Scientist: A phenylalanine just short of the C-terminus stands out at this site on a Flavobacteriales phage tail protein. The target sequence is: MYKYIILIAILLLVACKSETKKDTNETVKDEITEITTNVKPKGNTTYLCKINDIDWAYTKASGILSTHAKTKKRTALITFKKKLEKGSEHLQLTYDADTFQLIAASLQLKFPKKDGSLFTCYYDLKPETRKRHPESELSGSIDLSNASSASGTAEIKNLNINYEKENLKNLENAVLTITGLKFENIGYSDTDNLFK

The starting nanobody, numbered sequentially along the chain rather than by an antibody scheme, is: QVQLVESGGGSAQPGGSLRLSCAVSGSDDSVLAAGWFRQAPGKQRELVARITDADGSTNYADSVKGRFTISRDNGWNTVYLQSNSLKPEDSAVYYCNVFIFSESKFKIVSYWGQGTQVTVSS

Predicted starting complex, target first:
């Protein structure tokens, strides 16, 4: 059903354009953009950011502040989940809890394959792999001055799909740029305090 | 529904050993940390040992260091407390406590077992 709805919308755009050579206000770009991000959430959503200029919103968010046992490095992991009719999408941000700077990002988004079925696409940028991705940038900060709620920002440029690029129906989804990401008052827990 | 069931308690002589087990069931959600608490009659419940997620870091009450060892299997299906060199003052009800990230509530939730009795006679 979802596959045929997307296909019909694309075909209708092509048919309309075959009759006339003008009217740039009704572009295939807008229909493709709507189709690629028009996965209906289950429940109320909160706007977070644009992903490749398409609005993205979440249904749930939570934060975890933790200490790495070996390195003693403290990090804040903020997870945004968009619950869908089937499955979910995730956007996850890792901040250094001492410098408050964004240091990693991970996304799981659902996009069509060439046959129109959905699959989960994974995108990661981590401190240990950033040298291999000079085209990729991330920046942003977190405010942890409140002991139980977090606010912050992020901007991520040129975040590549981890694998299965060849399965994508729309190759523009092989690379993500996340802009305007801002969150306020996300509840978080410090795992150093769980047993107190 | 998450359930914790402790087992492996019972009687021991001073210097003996007991292995306590805590079976964790009823959820596919991730266990983040676990601990063993104990409570003797007329006393407050105290943390005995704790273990945290994938790196397995542990911490112990001073009264049990070097004698007790907390561990878990790879899947967090069972949490253990190996209790060696037992003393009469180790006699208490021992409770398992786990912290799980609940996907449905999208937050960390705490669960407790019903306890298992350890009695060390002299």
């Amino acid at each position: 059903m979802y596959k045929y709805i997307i296909l019909i919308a694309i075909l209708l755009l092509v048919a309309c354009k075959s009759e006339t050579k003008k009217d740039t206000n009704e572009t295939v770009k807008d229909e493709i953009t709507e189709i690629t991000t028009n996965v209906k959430p289950k429940g109320n959503t909160t706007y977070l950011c644009k992903i490749n200029d398409i609005d993205w919103a979440y249904t749930k968010a939570s934060g975890i502040l933790s200490t790495h046992a070996k390195t003693k490095k403290r990090t804040a992991l903020i997870t945004f989940k968009k619950k869908l009719e089937k499955g979910s999408e995730h956007l996850q941000l890792t901040y250094d809890a001492d410098t408050f700077q964004l240091i990693a990002a991970s996304l799981q988004l659902k996009f069509p394959k060439k046959d129109g079925s959905l699959f989960t696409c994974y995108y990661d940028l981590k401190p240990e792999t950033r040298k291999r991705h000079p085209e990729s940038e991330l920046s942003g900060s977190i405010d942890l001055s409140n002991a139980s709620s977090a606010s912050g920002t992020a901007e991520i440029k040129n975040l590549n799909i981890n694998y299965e690029k060849e399965n994508l129906k729309n190759l523009e989804n092989a690379v993500l740029t996340i802009t305007g990401l801002k969150f306020e008052n996300i509840g978080y827990s410090d795992t150093d305090n769980l047993f107190k | 529904q998450v359930q914790l069931v402790e087992s492996g308690g019972g009687s021991a002589q001073p210097g003996g050993s007991l292995r306590l087990s805590c079976a964790v069931s009823g959820s596919d959600d991730s266990v983040l940390a676990a601990g063993w608490f104990r409570q003797a009659p007329g006393k407050q419940r105290e943390l005995v040992a704790r273990i945290t997620d994938a790196d397995g870091s542990t911490n112990y009450a001073d009264s049990v260091k070097g004698r007790f060892t907390i561990s878990r299997d790879n899947g967090w299906n069972t949490v253990y407390l190996q209790s060696n060199s037992l003393k009469p003052e180790d006699s208490a009800v021992y409770y398992c406590n786990v912290f799980i990230f609940s996907e449905s509530k999208f937050k960390i939730v705490s669960y407790w077992g019903q306890g298992t009795q350890v009695t060390v006679s002299s």

Colleague: That is target Phe195, which touches nanobody Ala33, Phe37, Leu47, Arg50 and Phe99. The structures are computer models, and every effect on binding is predicted from them rather than measured. Each mutant is compared with the best design so far, the parent sequence.

Scientist: What do F99M and E103Q, both in CDR3, do?

Colleague: They are predicted to destabilize the complex greatly. Phe99 rests against target Leu194 and Phe195, and Glu103 forms a salt bridge with target Lys81. Methionine lacks the ring and glutamine the charge, so either could matter. The mutant has no reliable placement, leaving its contacts unknown.

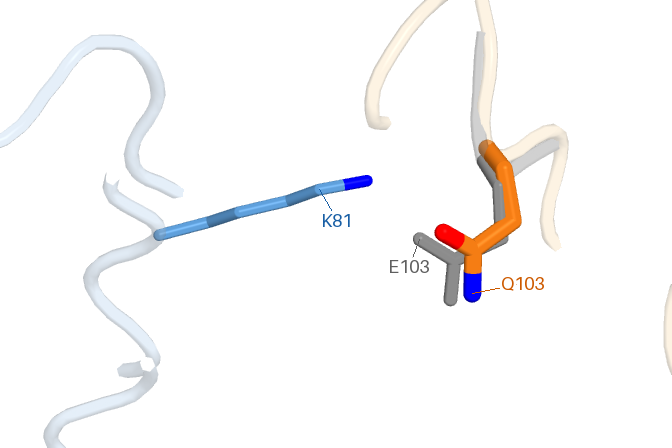
E103Q is shown near target Lys81, with the old side chain gray, the new one orange and target residues blue. Dashes in these pictures mark polar contacts in a single prediction; a bond that most other predictions lack is treated as absent in the text.

Scientist: What about E103L with F106V, also in CDR3?

Colleague: A large drop in affinity is expected, with no dependable binding geometry. Leucine cannot form the salt bridge. Phe106 lies across target Lys60, Ala61, Ser62, Thr79 and Lys81, a strand surface that valine is probably too small to cover.

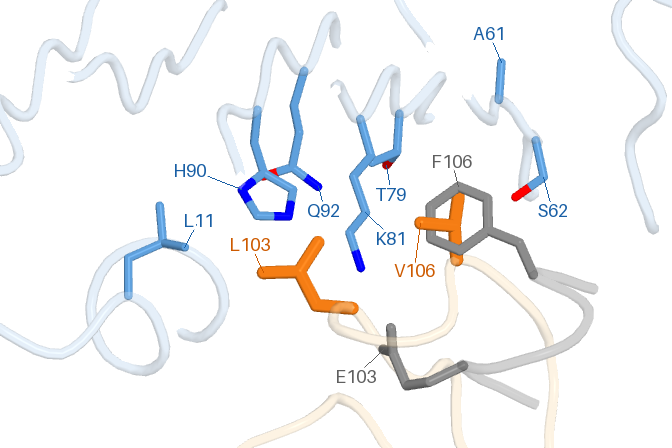
F106V and E103L are shown near target Ser62, Thr79, Lys81 and His90.

Scientist: And A33I in CDR1 with R50M in CDR2?

Colleague: This mutant is predicted to destabilize the complex severely. Both original residues touch target Phe195. Isoleucine may crowd that ring, while methionine gives up arginine's charge and hydrogen-bond donors, but the model is too uncertain to tell.

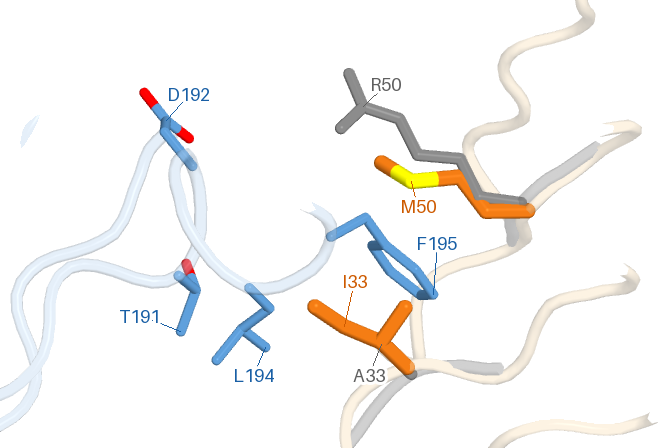
A33I and R50M are shown near target Asp192, Leu194 and Phe195.

Scientist: How does F99Y with F106V fare?

Colleague: It is expected to reduce affinity sharply, and its position on the target is unresolved. Tyrosine brings a hydroxyl to a hydrophobic contact, and valine again removes the ring that covers the target strands.

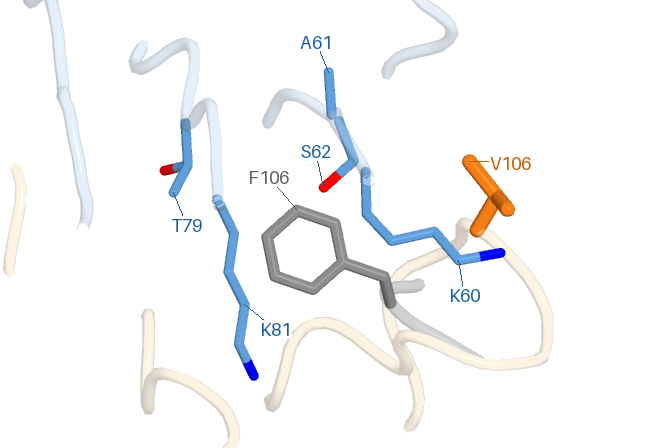
F106V is shown near target Lys60, Ser62, Thr79 and Lys81.

Scientist: Suppose CDR3 takes S104D and F106W?

Colleague: Strong destabilization is predicted, without a trustworthy structure. Ser104 hydrogen-bonds to target Lys60 through its backbone, which aspartate could in principle also do. Tryptophan's double ring may be too large for the space Phe106 fills.

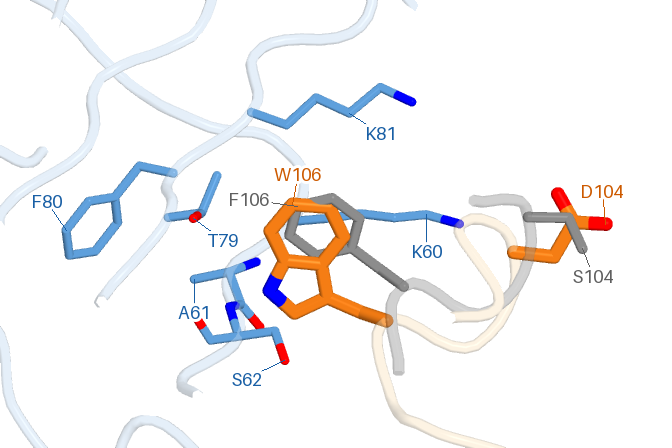
F106W and S104D are shown near target Lys60, Ser62 and Lys81.

Scientist: What about S104T and F106I at those positions?

Colleague: They are expected to reduce affinity greatly, and no clear pose emerges. Both side chains branch next to the backbone, which could strain the loop. Isoleucine is hydrophobic but lacks phenylalanine's flat face.

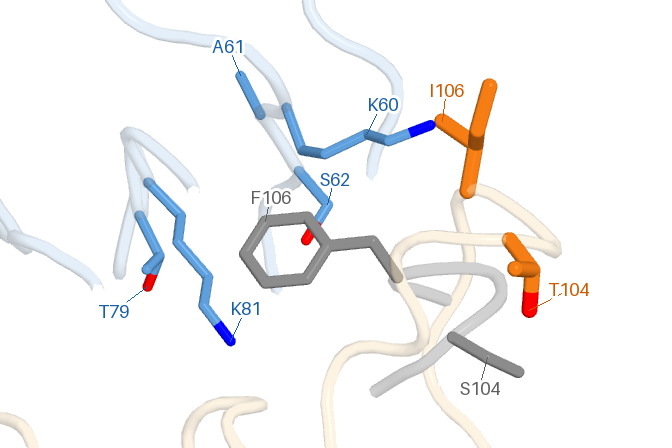
F106I and S104T are shown near target Lys60, Ser62 and Thr79.

Scientist: And D55S in CDR2 with F106V?

Colleague: The pair is predicted to destabilize the complex markedly, leaving its geometry uncertain. Asp55 touches target Ala69 and hydrogen-bonds to its backbone, which the shorter serine might not reach. However, F106V recurs in heavily penalized mutants, making it the likelier cause.

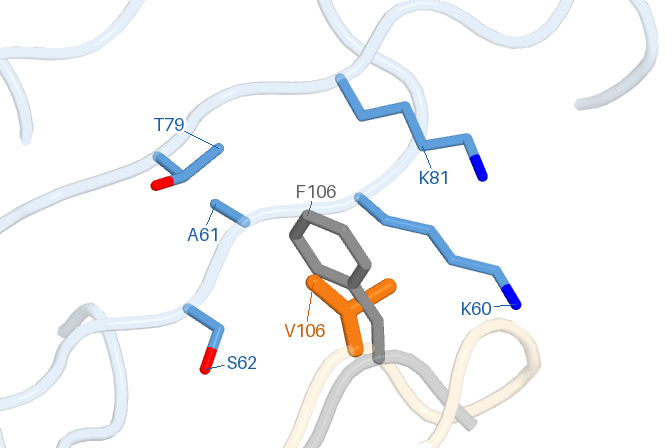
F106V is shown near target Ala61, Ser62 and Thr79.

Scientist: What do D55W and F106W do?

Colleague: Affinity is expected to fall steeply. A bulky ring replaces the small polar contact with target Ala69, and another enlarges the side chain against the strands. Crowding is plausible, though no reliable model shows it.

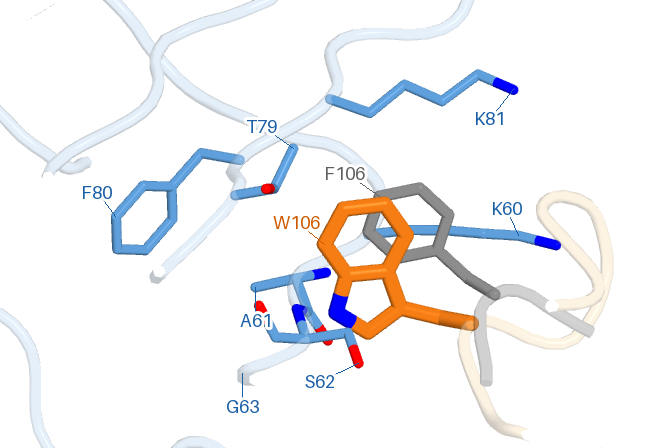
F106W is shown near target Ser62, Thr79 and Lys81.

Scientist: How about G35A in CDR1 with D55F?

Colleague: That mutant is predicted to destabilize the complex greatly and has no settled pose. Gly35 only grazes target Phe195, but there may be no room for a methyl group. Phenylalanine's side chain also cannot hydrogen-bond to target Ala69.

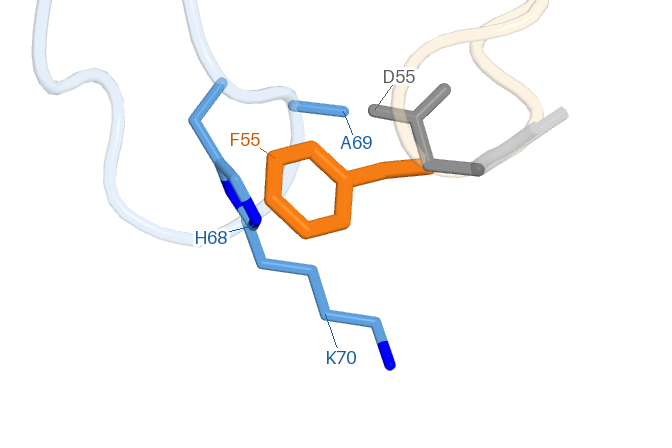
D55F is shown near target His68, Ala69 and Lys70.

Scientist: What of T52I in CDR2 with S104E?

Colleague: They are expected to enhance affinity, so this mutant becomes the parent sequence. The nanobody shifts, yet position 52 has no persistent target contact before or after, and Glu104 keeps the backbone bond to target Lys60. A negative charge near that lysine may help, but the contacts don't explain the gain.

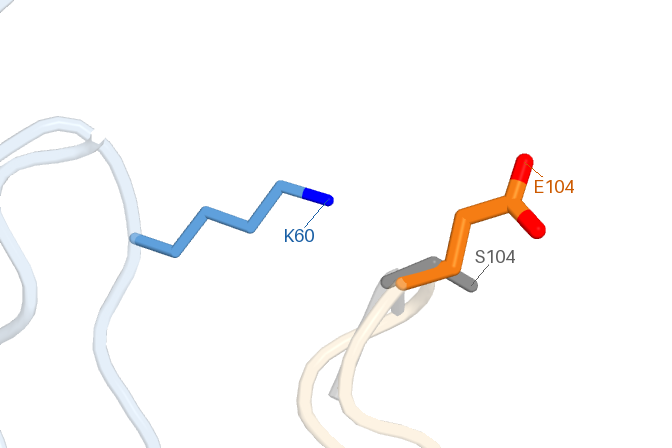
S104E is shown near target Lys60.

Scientist: On that parent sequence, what about E103R and F106W?

Colleague: The prediction is a large destabilization, with no credible arrangement. Arginine replaces the salt-bridging acid with a charge that should repel target Lys81, and tryptophan raises the same question of fit as before.

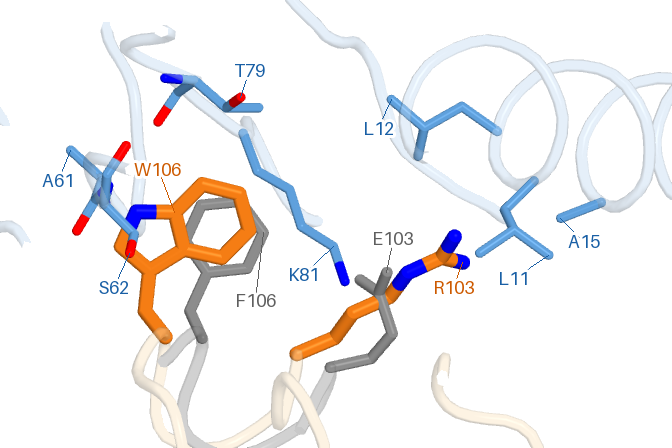
F106W and E103R are shown near target Ser62, Thr79 and Lys81.

Scientist: And D29F in CDR1 with D55S?

Colleague: Together they are predicted to stabilize the complex, and both are carried forward. Asp29 has no lasting contact, whereas Phe29 brushes target Ile8. The pose moves, and Ser55 meets target Thr67 where Asp55 met Ala69. Ile52 now reaches target Thr191 and Phe195, and Asp53 reaches target Tyr4, although Ile108 leaves target Ile64. The benefit may come from this repositioning, and neither substitution can be credited alone.

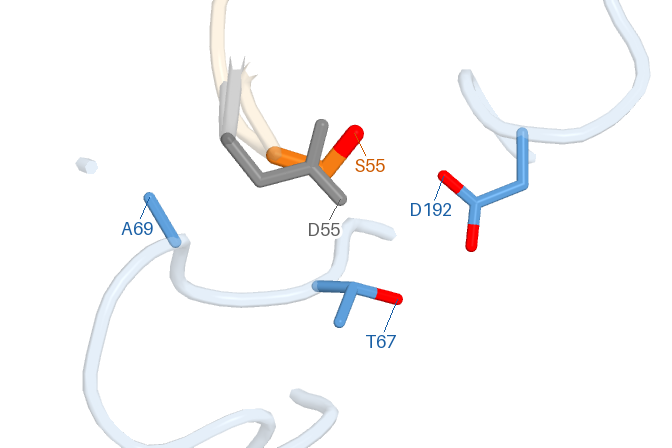
D55S is shown near target Thr67, Ala69 and Asp192.

Scientist: What happens with L32A and A33G in CDR1?

Colleague: They are expected to reduce affinity severely. Leu32 leans on Tyr4 in the target's N-terminal helix, and Ala33 on target Phe195. Trimming both presumably removes hydrophobic contact, though the mutant cannot be placed with confidence.

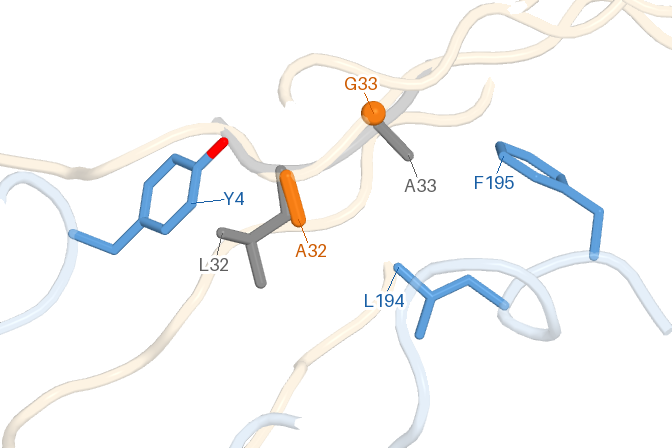
L32A and A33G are shown near target Tyr4, Leu194 and Phe195.

Scientist: And F99A with S110Y in CDR3?

Colleague: This mutant is predicted to stabilize the complex and becomes the parent sequence. Ala99 keeps only light contact with target Leu194 and Phe195, but Tyr110 sits against Phe195, where serine had no steady contact. Ala33 gains target Leu194, and Arg50 gains hydrogen bonds to the backbone of target Asp192 and Leu194, while Ile52 loses Phe195. Perhaps removing one ring and adding another lets the target's tail settle better.

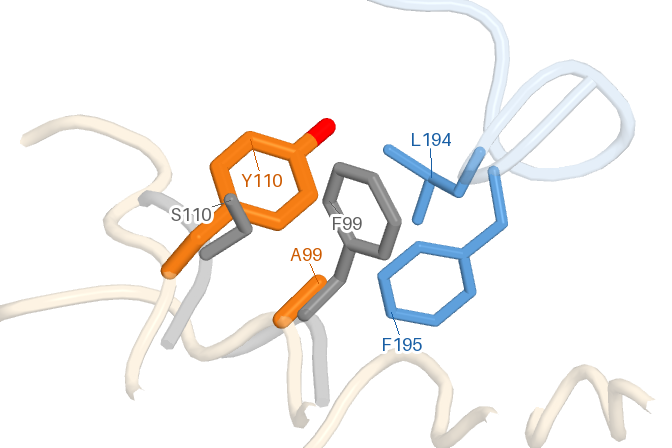
F99A and S110Y are shown near target Leu194 and Phe195.

Scientist: What about F106Y and I108L, in the same loop?

Colleague: A major loss of affinity is expected, and the pose becomes unreliable. Tyrosine adds a hydroxyl to the ring on the strands, while leucine rebranches a side chain now touching target Ile64 and Leu194. Both substitutions are conservative, suggesting a close fit at one or both positions.

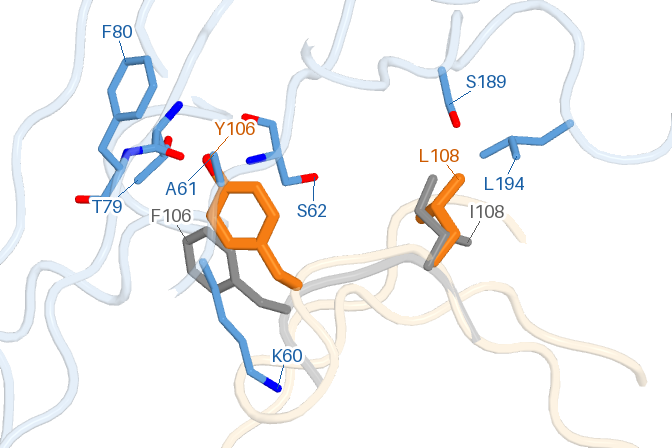
F106Y and I108L are shown near target Ser62, Thr79 and Leu194.

Scientist: How does D53A in CDR2 with E103L compare?

Colleague: It is predicted to destabilize the complex greatly. Ala53 loses aspartate's salt bridge to target Lys3 and its contact with Tyr4. Leu103 keeps a backbone bond to target Lys81 but loses the salt bridge and a hydrogen bond to target His90. Ile52 gains target Asp192, while Phe101 leaves target Ile8. Losing two charge pairs probably explains the drop.

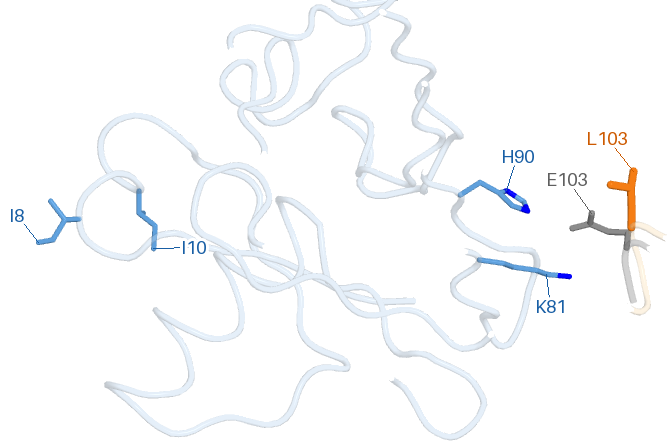
E103L is shown near target Lys81 and His90.

Scientist: And A33G with A54S in CDR2?

Colleague: Affinity is expected to stay about the same, so the parent sequence stands. Gly33 only skims target Leu194 and Phe195, but Ile52 gains both and Ala99 presses closer to Leu194. Ser54 keeps the backbone bond with target Ala69 and trades alanine's Tyr4 contacts for a hydrogen bond to target Thr191. Phe101 loses target Ile8, and Glu103 its hydrogen bonds to target Lys81 and His90. These changes seem to cancel. Since Gly33 is tolerated here, L32A may account for the earlier penalty, though the parent sequence differs.

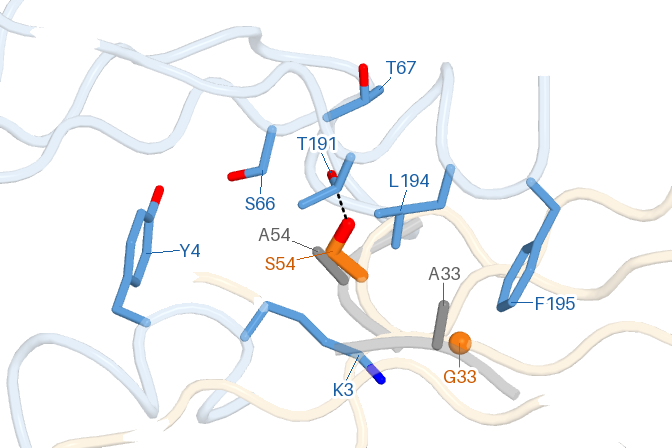
A54S and A33G are shown near target Tyr4, Thr191, Leu194 and Phe195.

Scientist: Which design is best overall?

Colleague: The one carrying D29F, T52I, D55S, F99A, S104E and S110Y. It has a confidently modelled interface and is expected to enhance affinity greatly over the start. Its sequence is: QVQLVESGGGSAQPGGSLRLSCAVSGSDFSVLAAGWFRQAPGKQRELVARIIDASGSTNYADSVKGRFTISRDNGWNTVYLQSNSLKPEDSAVYYCNVAIFSEEKFKIVYYWGQGTQVTVSS

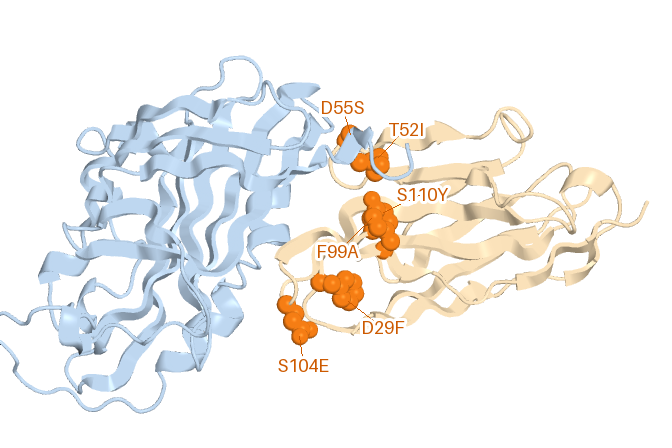
The final complex shows the target in pale blue, the nanobody in pale orange and the substituted side chains as orange spheres.

Scientist: So what does this target want from a binder?

Colleague: The predictions favor a hydrophobic cradle for target Leu194 and Phe195, built from nanobody Ala33, Phe37, Ile108 and Tyr110, with a small residue at 99 alongside that tyrosine and Arg50 bonding to the target backbone. They favor phenylalanine at 106 on the target strands, and acids at 53 and 103 facing target Lys3 and Lys81. Leu32 covers target Tyr4, while small residues at 54 and 55 make backbone bonds with target Ala69 and Thr67.

They argue against removing those acids, putting large rings at 55, shortening Leu32, or replacing Phe106, even with another aromatic. Because every substitution comes paired with another, each preference for a single position remains an inference.